Single replacements in a minibinder against FliH

The target was the flagellar assembly protein FliH from Hyphomicrobiales: MKTVPVALYLSRMDRMPGGPRLVEAGLAMAMNESIAGVSEQDCARRVAESLEHGMLEGRAAALQESEQLLAVERASFEERLAAERQRWIGEEAVPMRAAIVAGLGQISEQISSKVAEALKPVIIDAVRASMQATLADKLIQLMGADGTTQIEISGPADFVAGLCAQLPEHLNVVRGDAHDGVDVRVAVRDTELQTSIGAWISTLQHLGS

The starting design was this 65-residue minibinder: SLPDAISAIINLAIVLRKVLKSDALVIVYGKDGKEAKRKEKENAELPEEFKEAFQKMVEELKSLN

Here is the predicted structure of the unmutated complex.
Amino acid sequence: MKTVPVALYLSRMDRMPGGPRLVEAGLAMAMNESIAGVSEQDCARRVAESLEHGMLEGRAAALQESEQLLAVERASFEERLAAERQRWIGEEAVPMRAAIVAGLGQISEQISSKVAEALKPVIIDAVRASMQATLADKLIQLMGADGTTQIEISGPADFVAGLCAQLPEHLNVVRGDAHDGVDVRVAVRDTELQTSIGAWISTLQHLGS
Amino acid sequence: SLPDAISAIINLAIVLRKVLKSDALVIVYGKDGKEAKRKEKENAELPEEFKEAFQKMVEELKSLN
Repeated sequence: MKTVPVALYLSRMDRMPGGPRLVEAGLAMAMNESIAGVSEQDCARRVAESLEHGMLEGRAAALQESEQLLAVERASFEERLAAERQRWIGEEAVPMRAAIVAGLGQISEQISSKVAEALKPVIIDAVRASMQATLADKLIQLMGADGTTQIEISGPADFVAGLCAQLPEHLNVVRGDAHDGVDVRVAVRDTELQTSIGAWISTLQHLGS
Repeated sequence: SLPDAISAIINLAIVLRKVLKSDALVIVYGKDGKEAKRKEKENAELPEEFKEAFQKMVEELKSLN
């Protein structure tokens, strides 16, 4: 099976009879046939080579153009993808982040208030225990071995009981009149000792508001 | 910030412990010649250092996000 290039067909069409003179037809036909034989071979070969070269250049150009079109299309797709990410960030992610931050802020404020309120009774208990120990130490220091001078203690029953449990048994302790509040008073000789538990409670309530 | 809030709580605990060991917790009233001077007004209020530490803790807790 043989295929003849289009250029070869065109070469044969261009050499169809009808041009040369008749008196020269034999010579012209011989020359035309000889020239056409050599020229036709050379022309057919040159046309075939030119068509092959043009087809190769056409394929290379088409491949390059196709690669450029794919690159443009890929760049356009990436541009649209980047734009969709930016739209999502601005319209969905940012508002969602803002809502989360606001919610965490409200939770943080509630936690902050609850921590301070929970610490107040812990602080008051520590202060009460320390005042009780301090009163005991001051009474022991003040009285020494004195077991006859009366020590009058007034205040909340649980505080007074805890205080007395810390005092040596030789001390002459009596319960004073029941009276106000959370504080304890101790009267002995010319001295009066008082706790400041009420001041602590009042101040801590004020600081926490 | 959380680290600042923790530091404020720790500092409050340190200050509180210092105050609890102080002789200033108990108010002493006395009389002439045999007594310590009256300290009633100075000992009736919480130490300023404690009030500042507590307030600092509250502020740092409120600043958490």

Every structure and binding outcome here was predicted computationally, and none was measured.

1. We begin with G30S. Predicted binding was enhanced, and this mutant became the best design so far. The glycine, in a binder loop, had only grazed the target's D190, and serine did the same, so the contacts did not explain the gain.

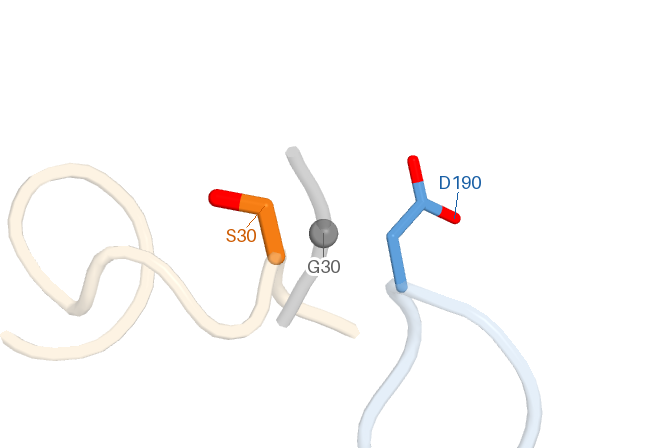
G30S beside the target's D190, with the old side chain in gray, the new one in orange and target residues in blue. Dashes in these pictures mark polar contacts in a single prediction; only those that persist from model to model count as bonds in the text.

2. The L25G replacement enhanced predicted affinity and was kept alongside G30S. This loop leucine had rested on the target's M131 and hydrogen-bonded through its backbone to S196. Glycine gave up the packing but added a backbone-to-backbone bond with S196. Nearby, the binder's D23 formed a salt bridge with the target's K138, and its A24 met W200, although its F50 left W200 and L204. Removing the side chain probably let the loop settle closer.

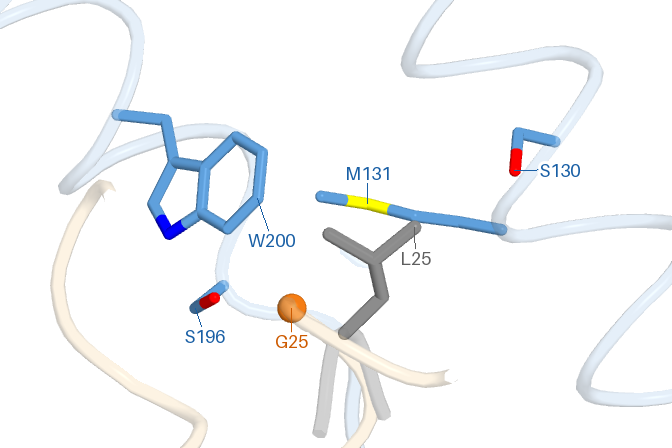
L25G with the target's S130, M131, S196 and W200.

3. Predicted binding strength for K31R seemed level with the best design so far, so lysine stayed. Both positively charged residues lay against the target's acidic D190. Arginine added a backbone hydrogen bond from this loop to D190, without evident benefit.

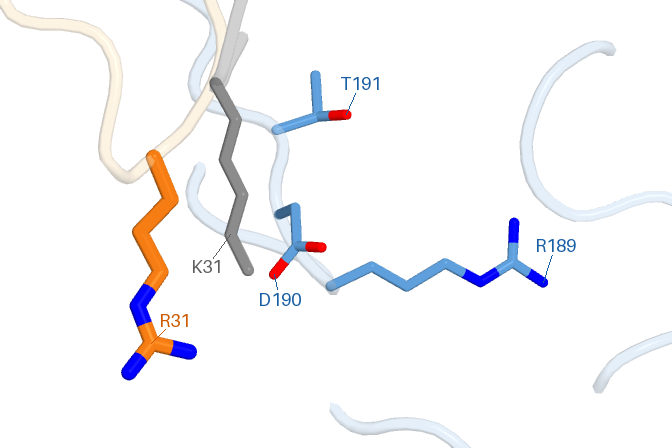
K31R with the target's R189, D190 and T191, the old binder overlaid on the new pose.

4. Once F54L was introduced, the design became a much weaker binder in the prediction, and we leave that mutant behind. From the binder's second helix, phenylalanine had spanned the target's A116, K120, I123, L204 and L207. Leucine reached only L204 and L207. It was still hydrophobic, but apparently too small to bridge the two target helices.

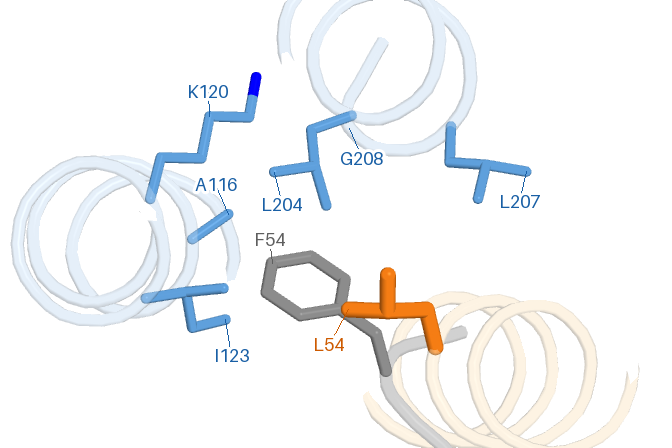
F54L with the target's A116, K120, I123, L204, L207 and G208.

5. For E45Y, computed affinity fell sharply, and glutamate was retained. This second-helix residue had only brushed the target's W200, and tyrosine found no lasting contact. However, the binder's neighboring A44 lost its backbone hydrogen bonds to S196 and W200, and its A24 left W200. The damage may therefore have been indirect.

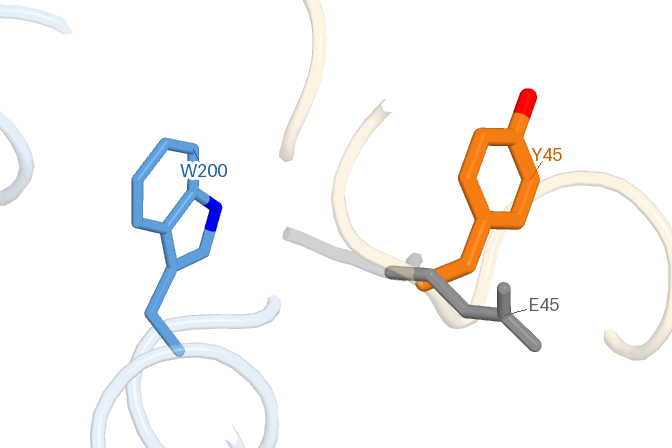
E45Y near the target's W200.

6. As a result of L20N, much predicted affinity was lost, so leucine stayed. From the binder's first helix, it had packed against the target's A126, V127 and S130. Asparagine hydrogen-bonded to S130 but left A126 and V127. A polar amide was presumably a poor trade for covering that nonpolar patch.

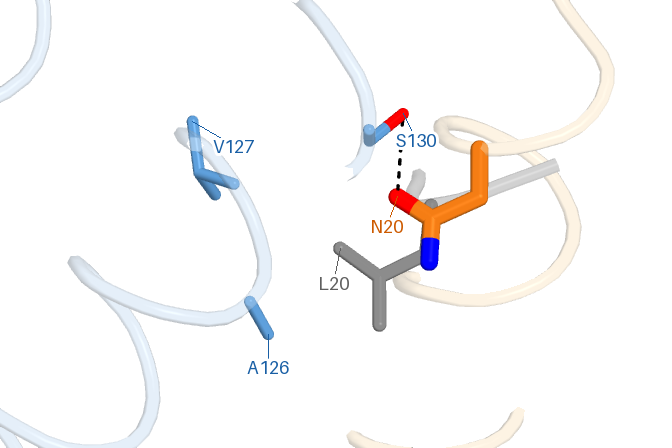
L20N with the target's A126, V127 and S130.

7. Next comes K62H. Modelled binding was diminished, and the replacement was dropped. Late in the binder's second helix, lysine had lain against the target's E109 and S112, whereas histidine kept only S112. Shorter and mostly uncharged, it was probably less suited to reaching the acidic E109.

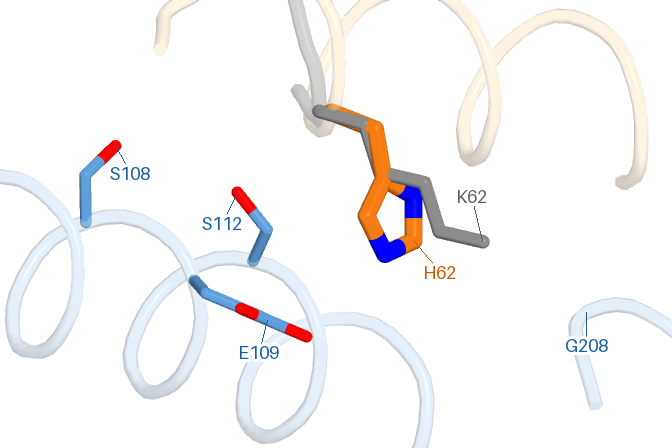
K62H with the target's S108, E109, S112 and G208.

8. The I27A replacement was about neutral for predicted affinity and was not carried forward. This residue of the binder's strand paired with the target's Q194 through the backbone, and alanine did so too. The binder's G25 lost a hydrogen bond to S196 at no clear cost. The isoleucine side chain seemed to contribute little.

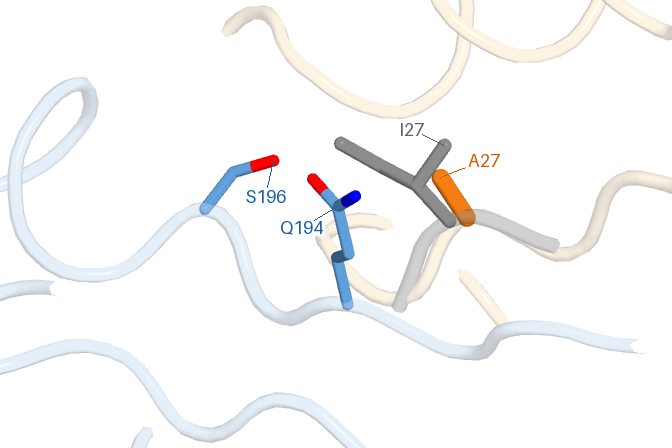
I27A with the target's Q194 and S196.

9. Predicted binding strength for A24L seemed far lower than for the best design so far, which kept its alanine. That small loop residue had nestled against the target's W200. Leucine made no stable contact, and the binder's A44 again lost its bonds to S196 and W200. The larger side chain probably did not fit.

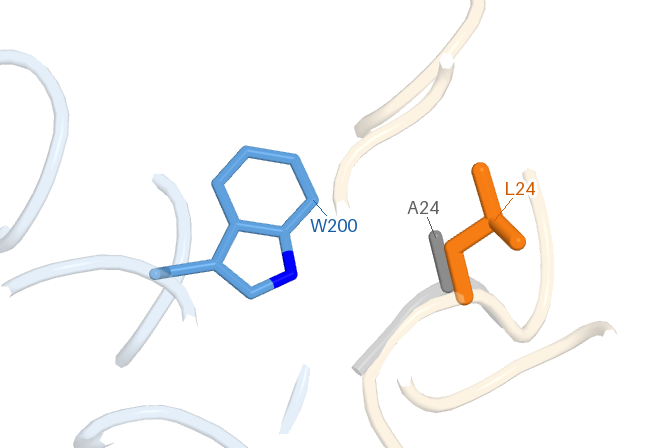
A24L near the target's W200.

10. Once I27P was introduced, the binder was predicted to be neither clearly tighter nor weaker, so isoleucine remained. Proline has no backbone NH to donate, yet the pairing with the target's Q194 survived, presumably through the proline carbonyl. As with alanine, the binder's G25 lost a bond to S196. Here too, the backbone seemed to be what mattered.

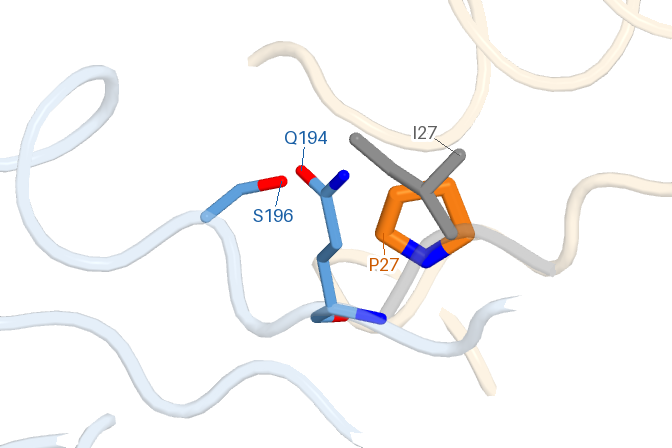
I27P with the target's Q194 and S196.

11. For S22D, predicted affinity fell steeply, and the mutant was set aside. This loop serine had lightly touched the target's S130 and T134, while aspartate held no steady contact. The binder's L20 also lost its packing on A126 and its backbone bond to S130. A second negative charge beside the binder's D23 may have unsettled the loop.

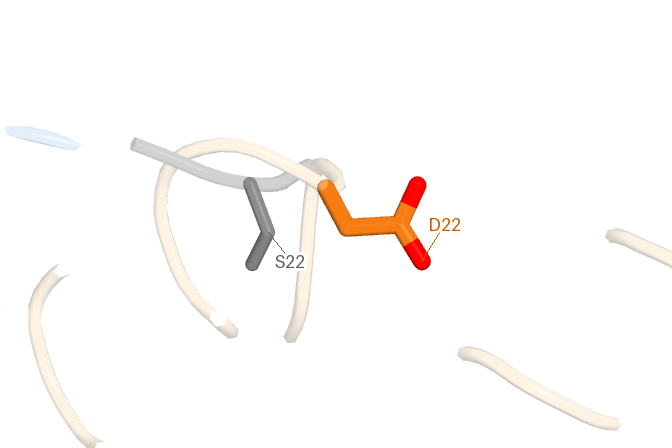
S22D, with no target residue close enough to be drawn.

12. As a result of V26H, a great deal of computed affinity was lost, and valine stayed. From the binder's strand, it had packed among the target's M131, T134, L135 and K138. Histidine merely skimmed M131, T134 and Q194, and the binder's D23 and V28 lost their packing on K138. This largely nonpolar site apparently suited a compact hydrophobic residue better than a polar ring.

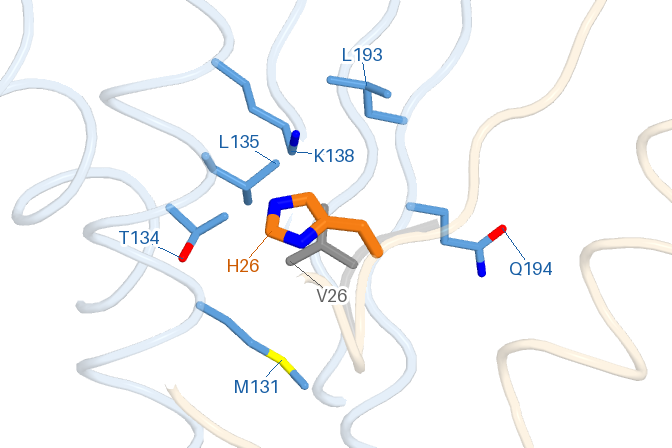
V26H with the target's M131, T134, L135, K138, L193 and Q194.

13. Now we turn to A44K. Predicted binding was essentially unaffected, and the replacement was not adopted. This second-helix position hydrogen-bonded to the target's S196 and W200 through its backbone, which lysine supplied just as alanine had.

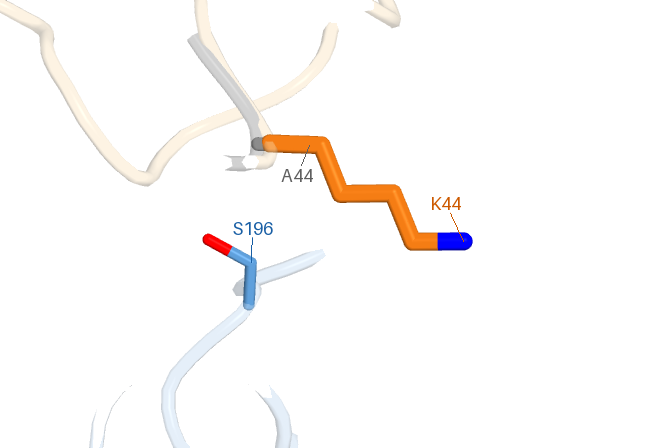
A44K beside the target's S196.

14. The L20Y replacement greatly reduced predicted affinity and was discarded. Tyrosine packed on the target's A126 and S130 and hydrogen-bonded to the backbone of A126, but it lost leucine's contact with V127. Like asparagine, then, it gained a side-chain hydrogen bond and gave up V127, suggesting that leucine's nonpolar fit counted for more.

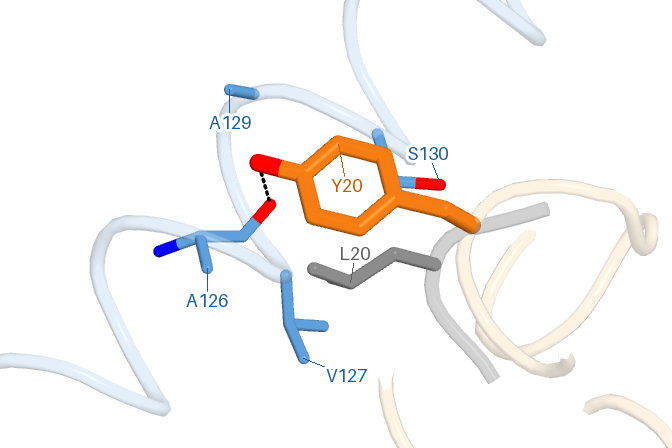
L20Y with the target's A126, V127, A129 and S130.

15. Predicted binding strength for P47M seemed higher than for the best design so far, and it joined G30S/L25G. In the binder's second helix, proline had packed on the target's W200, and methionine covered A199 as well. The binder's F50 regained W200, its V26 reached L193 and its N43 hydrogen-bonded to S196, while other contacts lapsed, including that of its A24 with W200. The longer, flexible side chain plausibly fitted this surface better.

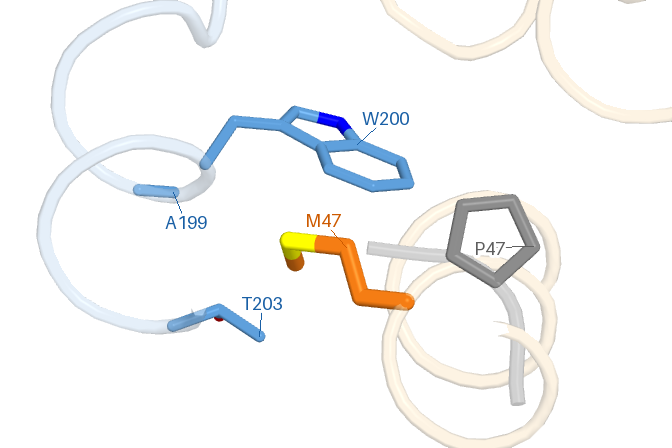
P47M with the target's A199, W200 and T203.

16. Once G25Y was introduced, the design became a far weaker predicted binder, so glycine remained. Tyrosine preserved the loop's bonds to the target's S196, packed on S130 and M131, and hydrogen-bonded to S130. These added contacts did not explain the loss. Since glycine had also beaten leucine, the loop may need its flexibility or lack of bulk.

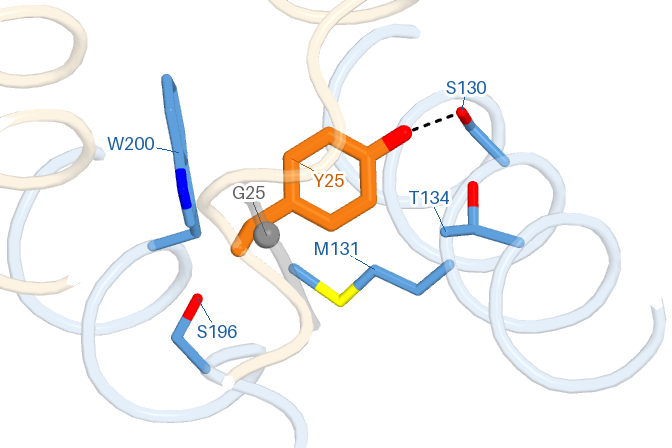
G25Y with the target's S130, M131, T134, S196 and W200.

The best design overall was G30S/L25G/P47M, which had a confidently modelled interface and was predicted to bind far better than the start: SLPDAISAIINLAIVLRKVLKSDAGVIVYSKDGKEAKRKEKENAELMEEFKEAFQKMVEELKSLN

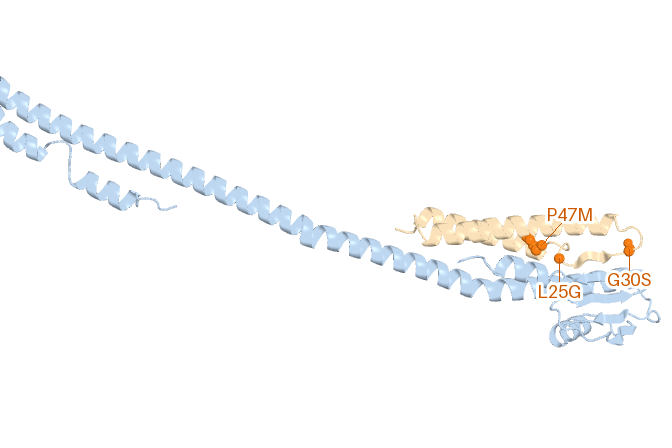
The final complex, with the target in pale blue, the binder in pale orange and side chains that differ from the start as orange spheres.

So what does FliH want from a binder? The predictions favored well-fitted hydrophobic side chains: the binder's L20 on the target's A126 and V127, V26 against M131 and L135, M47 on A199 and W200, and the large aromatic F54 reaching from A116 and I123 to L207. They also favored backbone pairing, from the binder's G25, I27 and Y29 to the target's S196, Q194 and E192. Glycine did best at binder position 25, serine beat glycine at 30, and lysine beat histidine at 62, while positions 27, 31 and 44 tolerated the replacements tried.

The predictions argued against bulk at binder positions 24 and 25, polar groups at 20 and 26, a smaller side chain at 54, aspartate at 22 and tyrosine at 45. Throughout, an extra hydrogen bond was no guarantee of better predicted binding.